Let's begin on a largely helical, hydrophobic surface of SarZ, an HTH-type transcriptional regulator from Thermosipho. It is rich in phenylalanines, and a 65-residue minibinder covers it with two helices.

Here is the target: MNKEDILKTIFSLVVNFVNFFQTNKVFSKMTTNEFYVFLFIALNKDVTMKECSQKLNLSKSTVTVIIDKLEHENLVKRKRSSKDRRKIFLILTKKGENIFHKFLEDFNKIVDYTISKIPDNELQIINKGFEYFIKNLGGEKK

And here is the starting binder: MPEEIRTALSAVFSSLGDVLEALEDLENADDDGEDGEEKRQALIDAITQLIVDMYELAKVMKRNQ

Computed backbone of the complex, before any changes:
């Protein structure tokens, strides 16, 4: 497979993800920072407000506004630590978990559809990377 | 092409390059060692950033319609 075919496939992948994000009823309503906070909470166990602020390079007040919105949408909730009641962890609600798992399913379908049409070793590396991501961080990792 | 779109698209291709680099690094790492775990985390972070960059591209394209 030549370099031009690889680039066309990568561009197709990007286009498919752009379309997904523009048409998804939940994600299309989020700002980029709101989406990033949601994704960070979904991918990590026992996330604090401080960790969100530091990882995303956002002020504490900005993170608070985002968390309040995500909580109002019933996607995220605050949970006090049983070990230190001053610590508040951010976790997904059941609705938030369902949305995240649906996202992972749709993510995997887009990758499989786009990459599986390419019959060559070079794009298998990309496919392995995305499959590894889903397998290691999706809700179904074993 | 609006400058916003060019910037967002450039970020997507940059983060895609980072994913490919992290994947190569992981393939060269010892799966059982601390090096392998560090490389796995780096790949996860790179994929996360790519997803966020594609999301931003989607938002930028929408508001320039």
């Amino acid at each position: 497979m030549n370099k031009e075919d690889i680039l066309k496939t990568i561009f197709s992948l990007v286009v498919n993800f752009v379309n997904f994000f523009q048409t998804n009823k939940v994600f299309s309503k989020m700002t980029t920072n709101e989406f990033y906070v949601f994704l960070f909470i979904a991918l990590n166990k026992d996330v604090t407000m401080k960790e969100c602020s530091q990882k995303l390079n956002l002020s504490k007040s900005t993170v608070t506004v985002i968390i309040d919105k995500l909580e109002h949408e019933n996607l995220v909730k605050r949970k006090r630590s049983s070990k230190d009641r001053r610590k508040i962890f951010l976790i997904l609600t059941k609705k938030g978990e369902n949305i995240f798992h649906k996202f992972l399913e749709d993510f995997n379908k887009i990758v499989d559809y786009t990459i599986s049409k390419i019959p060559d070793n070079e794009l298998q590396i990309i496919n392995k990377g995305f499959e590894y991501f889903i397998k290691n961080l999706g809700g179904e990792k074993k | 092409m609006p400058e916003e779109i060019r910037t967002a698209l450039s970020a997507v291709f940059s983060s895609l390059g980072d994913v490919l680099e992290a994947l190569e690094d992981l393939e060269n790492a010892d799966d059982d060692g601390e090096d392998g775990e560090e490389k796995r985390q780096a790949l996860i972070d790179a994929i996360t950033q790519l997803i966020v960059d594609m999301y931003e591209l989607a938002k930028v394209m929408k508001r320039n319609q």

All the structures and shifts in binding that follow are computed, and none has been checked by measurement.

The binder's second helix makes most of the contacts. Its I51 sits among target F35, L39, F103, F107 and F133, while its Y55 lies against target F21, F35 and the loop around M30. The first helix adds contacts near target I10 and I126. This design is our first running best, and each variant is built on whichever design holds that place.

We start with R40→V/M61→N, which is predicted to weaken the association relative to the running best. On the second helix, R40 hydrogen-bonds to target Y132 and M61 rests on target V18. Shorter side chains may give up both contacts, but the variant cannot be placed reliably enough to tell.

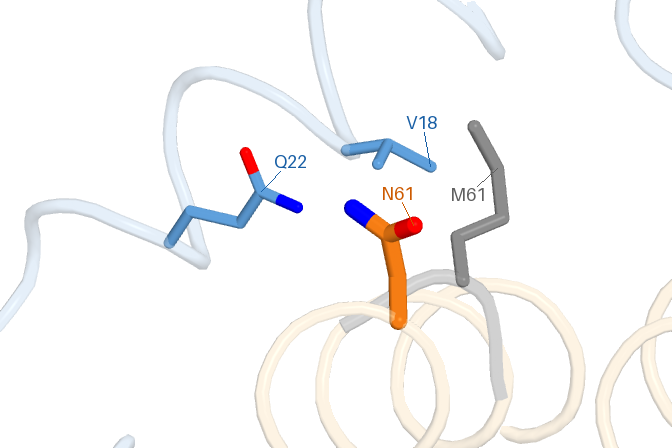
Binder M61→N beside target V18 and Q22, with the old side chain gray, the new one orange and target residues blue. Dashes in these pictures mark polar contacts in a single prediction; the text goes by what most predictions agree on, which may be fewer bonds.

Versus the running best, the Y55→F variant is predicted to be a far stronger binder. Removing the hydroxyl costs hydrogen bonds to the backbone of target F27 and M30, yet the ring keeps its neighbors and adds target T31. Binder K59 picks up a bond to the F27 backbone, and binder F13 meets target I10. Perhaps the shorter side chain settles better against the loop. We carry F55 forward.

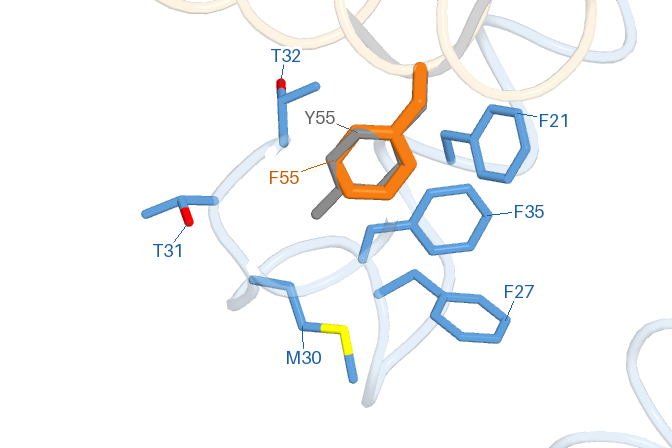
Binder Y55→F among target F21, F27, M30, T31, T32 and F35.

Our calculations indicate that E27→D/I51→K strongly disfavors complex formation. Binder E27 only grazes target I125, whereas I51 occupies the target's phenylalanine cluster. No dependable arrangement emerges, but burying a lysine's charge among those rings is the likelier problem.

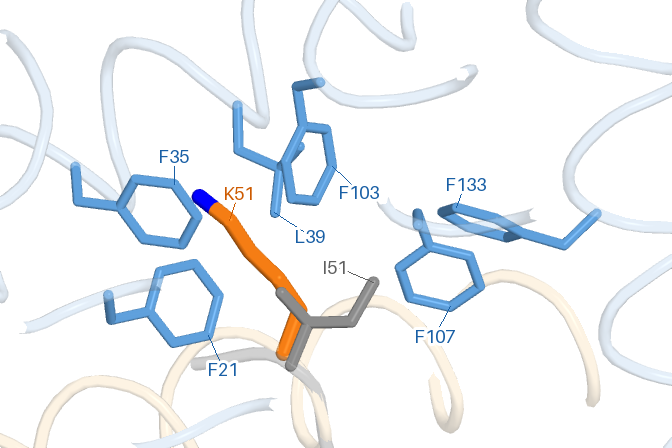
Binder I51→K, laid onto the earlier design's pose, among target F35, L39, F103, F107 and F133.

With I47→F/E56→T, the modelled association becomes much weaker. The new ring at 47 keeps target F130 and F133 and adds G129, but threonine loses the hydrogen bond that E56 makes to target T32. Binder Q49 also loses its bond to target Y36. Crowding, lost polar contacts or both could be responsible.

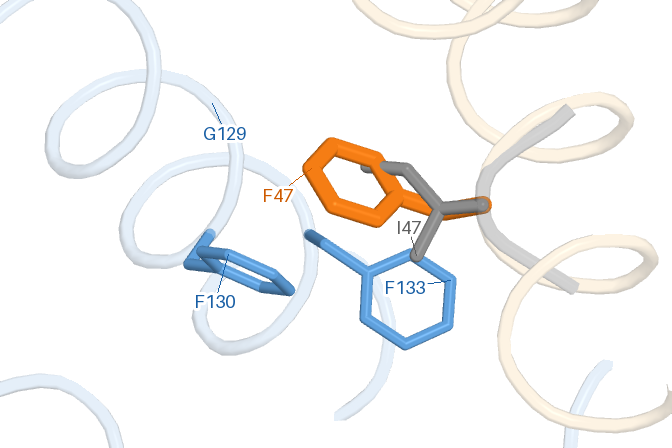
Binder I47→F beside target G129, F130 and F133.

The L43→K/F55→Y variant is expected to bind far more weakly than the running best. Binder L43 only brushes target G129 and Y132, and lysine finds no lasting partner. Tyrosine regains its backbone bonds but leaves target T31, while bonds from binder K59 to target F27 and from binder R40 to target Y132 disappear. This fits the earlier preference for phenylalanine, though the lysine may contribute.

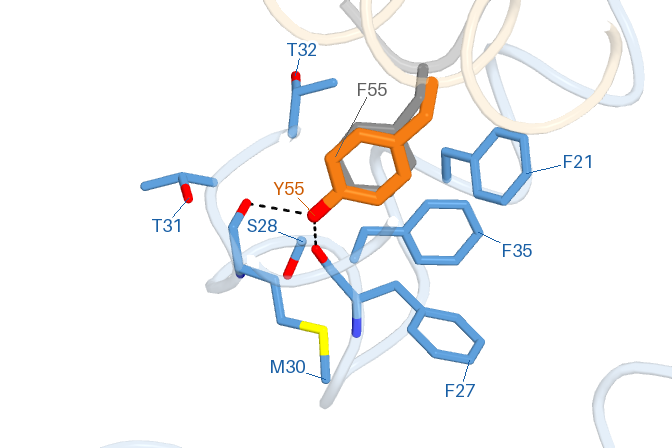
Binder F55→Y among target F21, F27, M30, T31, T32 and F35.

By our calculations, I44→V/V52→A strongly disfavors the complex. Position 44 lets go of target F133, although alanine at 52 still touches target Y36. Binder F13, L20 and L50 lose contacts too, so trimming these side chains may loosen the fit more widely.

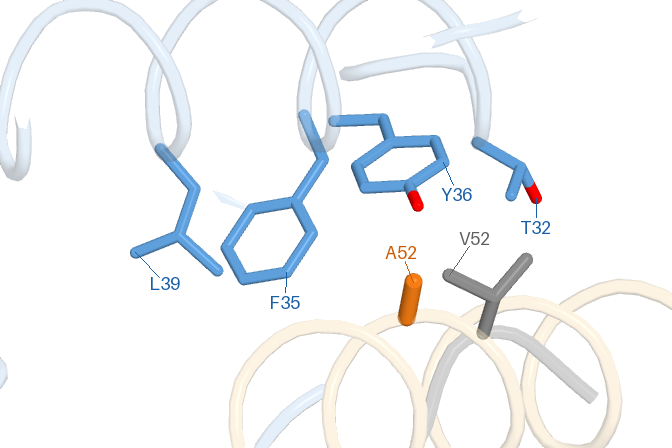
Binder V52→A near target T32, F35, Y36 and L39.

Relative to the running best, L23→N/K59→D greatly weakens the predicted association. Binder L23 lies against target I125 and G129, and binder K59 donates hydrogen bonds to the backbone of target F27, S28 and M30. Aspartate cannot donate those bonds, which is a plausible explanation, though the variant's placement is uncertain.

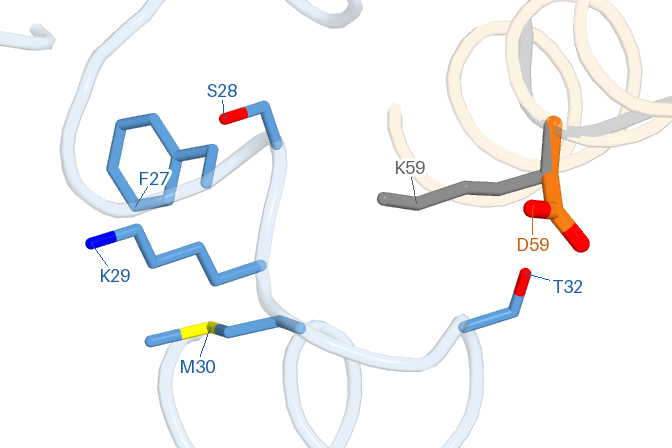
Binder K59→D, laid onto the earlier design's pose, near target F27, S28 and M30.

The D45→N/M61→Y variant is modelled as a much weaker binder. Neutral asparagine gives up the salt bridge from D45 to the target's K55. At 61, methionine's contact with target V18 becomes a glancing touch on target Q22. Either loss could matter.

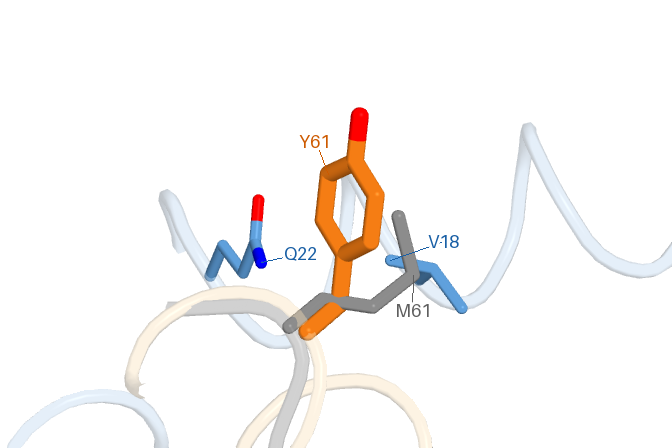
Binder M61→Y beside target V18 and Q22.

Our calculations show A58→W strongly disfavoring complex formation. Alanine sits against target V18, with a backbone hydrogen bond to target Q22. Tryptophan reaches further, to target F21 and S28, but that bond goes, and binder F55 and L57 lose target T31 and V18, respectively. A large ring can touch more residues and still, it seems, push its helix out of place.

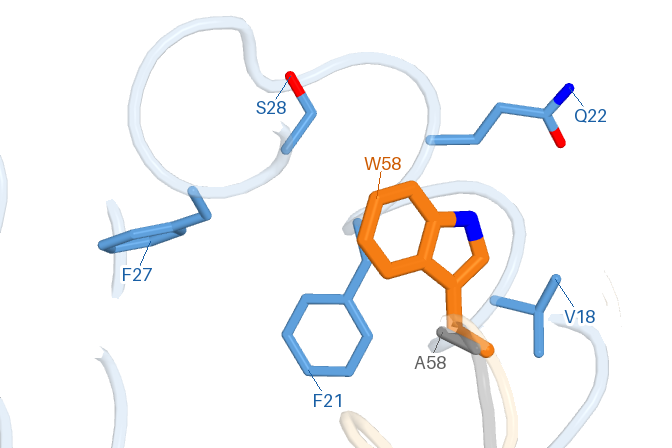
Binder A58→W among target V18, F21, Q22 and S28.

A58→Y/K59→F is predicted to weaken the association greatly, and it yields no trustworthy structure. We can infer two difficulties: a bulky ring goes where alanine fits against target V18, and phenylalanine cannot replace the lysine's bonds to the target backbone.

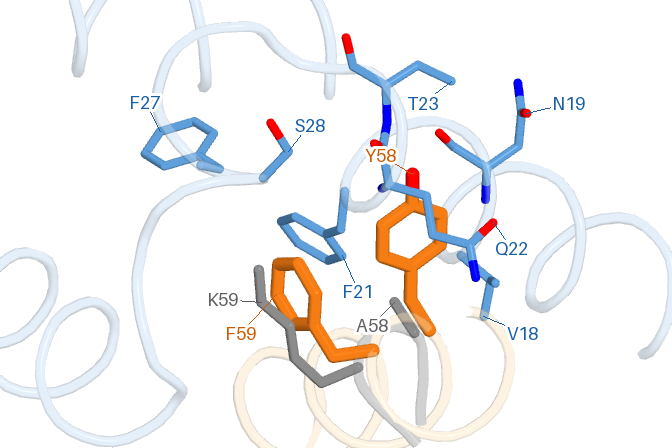
Binder A58→Y/K59→F, laid onto the earlier design's pose, near target V18, F21, Q22, F27 and S28.

Versus the running best, the M54→L/F55→H variant is predicted to be the stronger binder. Leucine keeps methionine's contacts with target V14 and F17 and adds F21. Histidine covers less of the target's loop than phenylalanine, but stays against target F21 and F35 and hydrogen-bonds to target T32 and the F27 backbone. A compact polar ring may suit this partly polar site, though we cannot divide the credit. Both changes go forward.

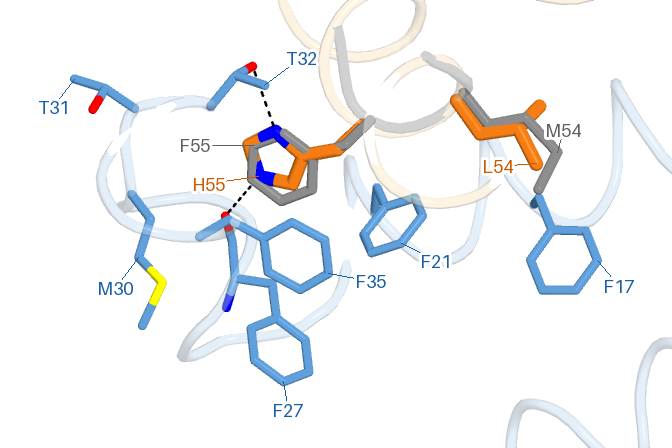
Binder M54→L/F55→H among target F17, F21, F27, T32 and F35.

The calculations indicate that T48→I/H55→W strongly disfavors the complex. Binder T48 rests on the target's L39 and L43, and binder H55 bonds to target F27 and T32. Larger side chains may overfill either site, but the new contacts cannot be read with confidence.

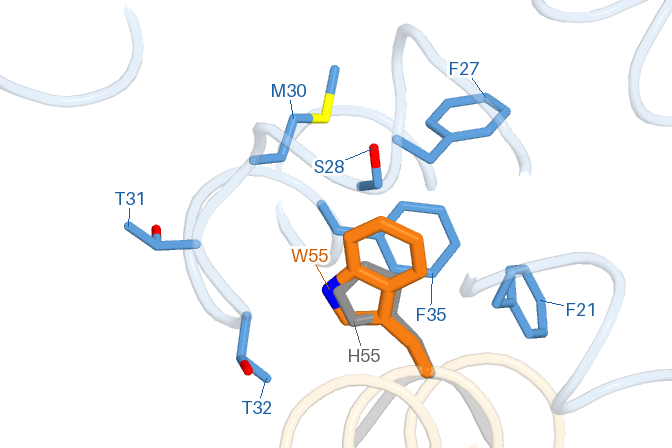
Binder H55→W near target F21, F27, M30, T32 and F35.

Relative to the running best, L23→E/I51→L strengthens the predicted association. On the first helix, glutamate keeps target I125 and I126 and adds a hydrogen bond to the backbone of target G129. Leucine at 51 stays in the hydrophobic cluster, trading target F21 for L39. Binder T48 also gains target Y36, and binder H55 gains target T31. Either change could be helping, and we keep both.

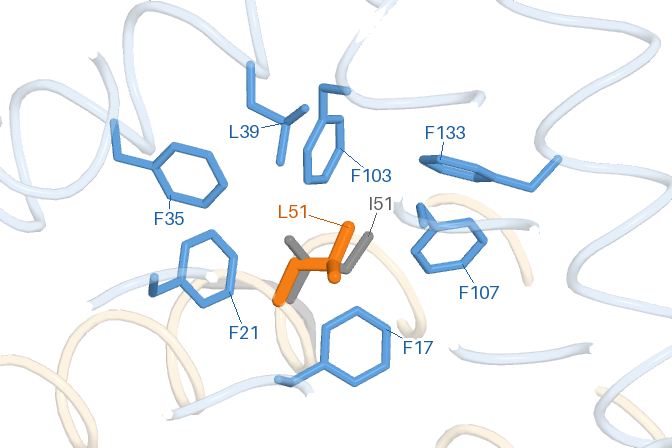
Binder I51→L among target F21, F35, L39, F103, F107 and F133.

The V52→L variant is expected to be a weaker binder than the running best. Leucine adds target T32 to valine's contacts with F35 and Y36. However, binder T48 loses the target's Y36 and L43, and binder I44 loses target L137. The extra bulk may ease those turns of the helix away.

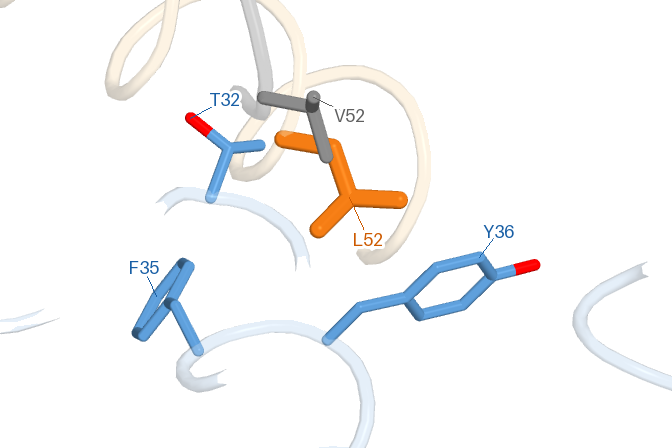
Binder V52→L beside target T32, F35 and Y36.

Our calculations find E23→G/L54→M roughly neutral toward complex formation. Glycine gives up the bond to target G129 and scarcely reaches target I125, while methionine keeps target F17 and F21 but loses V14. Binder I47 gains target F107, yet the contacts don't really explain why the losses cost so little. The running best stands.

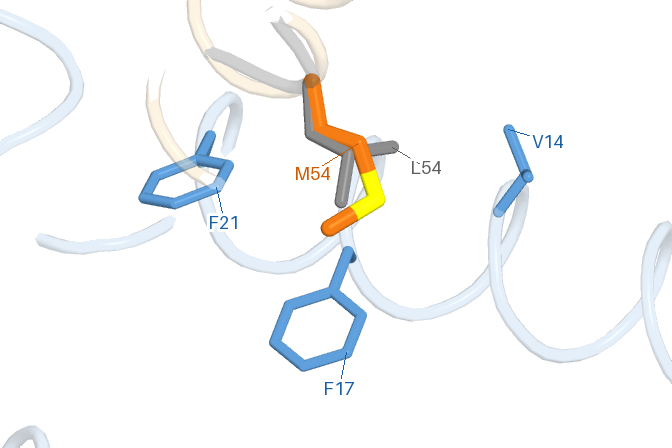
Binder L54→M beside target V14, F17 and F21.

With I47→L/A58→M, the predicted association weakens sharply. Leucine keeps target F130 and F133 and adds G129. Methionine, like tryptophan before it, reaches target S28 and forfeits the backbone bond to target Q22. Binder E23 also loses its bond to target G129. Crowding at 58 is again plausible, although position 47 may share the blame.

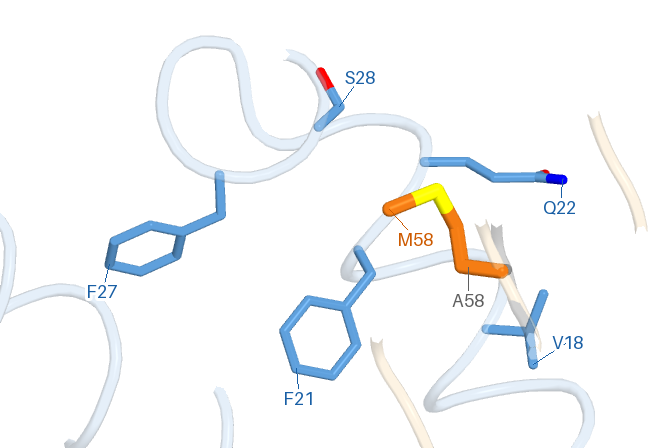
Binder A58→M among target V18, F21, Q22 and S28.

Versus the running best, V52→L/H55→M is computed to give a far weaker binder, with no reliable placement on the target. We have already seen leucine fare worse than valine beside target F35 and Y36. Methionine may compound that by removing histidine's ring and its bonds to target F27 and T32.

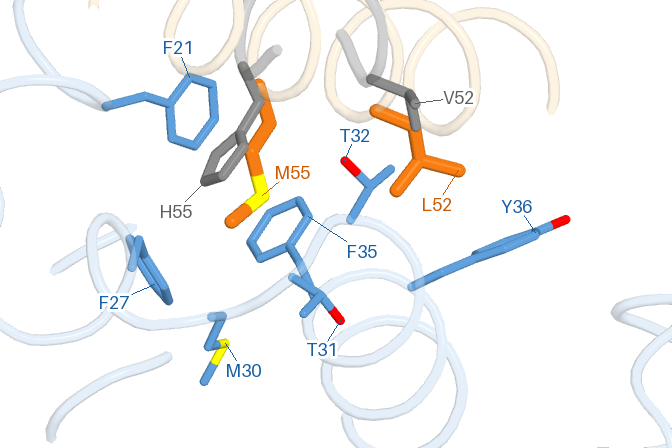
Binder V52→L/H55→M near target F21, F27, T32, F35 and Y36.

The calculations indicate that E23→A/L51→F is about neutral toward complex formation. Alanine retains only target I125, while phenylalanine keeps all of leucine's neighbors and adds target F17. The cluster apparently accepts a larger hydrophobic residue, though a gain and a loss could be cancelling. Neither change is kept.

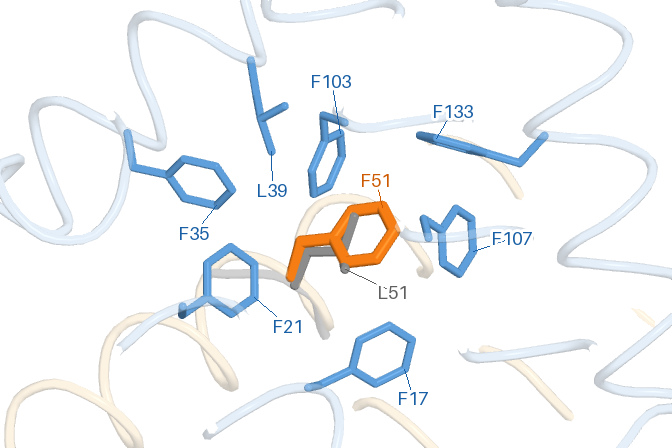
Binder L51→F among target F17, F35, L39, F103, F107 and F133.

So the overall best design carries L23→E/I51→L/M54→L/Y55→H. It is predicted to bind far better than the starting design, and its interface is modelled with confidence.

Here is its sequence: MPEEIRTALSAVFSSLGDVLEAEEDLENADDDGEDGEEKRQALIDAITQLLVDLHELAKVMKRNQ

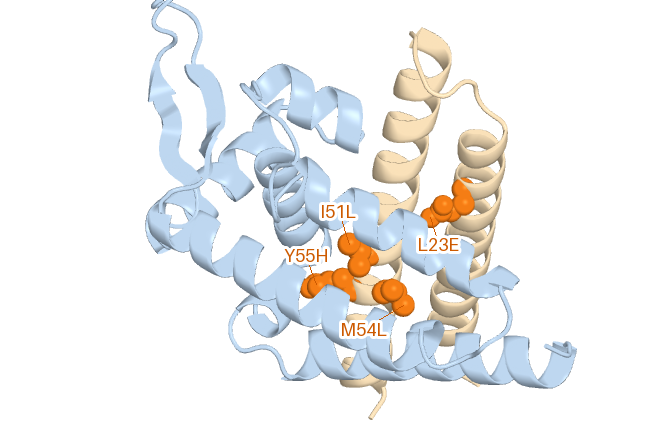
The whole final complex, with the target pale blue, the binder pale orange and side chains that differ from the start as orange spheres.

What, then, does this target want from a binder? The predictions favor a hydrophobic face on the second helix, with leucine at 51 in the target's phenylalanine cluster and leucine at 54 against target F17 and F21. Phenylalanine at 51 and methionine at 54 appear tolerable, and position 23 seems permissive, although all of that comes from paired changes. At 55 they favor a compact ring: phenylalanine does far better than tyrosine, and histidine, alongside leucine at 54, does better still.

Around that core, the predictions favor keeping alanine at 58 and valine at 52, where extra bulk alone hurts. Less directly, they support the binder's I44, I47, T48 and M61, along with its polar links: R40 to target Y132, D45 to target K55, E56 to target T32, and K59 to the target backbone at S28 and M30. They argue against a charge at 51, tyrosine at 55 and a large side chain at 58, and probably against tryptophan or methionine at 55 as well. On this surface, a side chain that reaches more of the target often costs its neighbors their own contacts.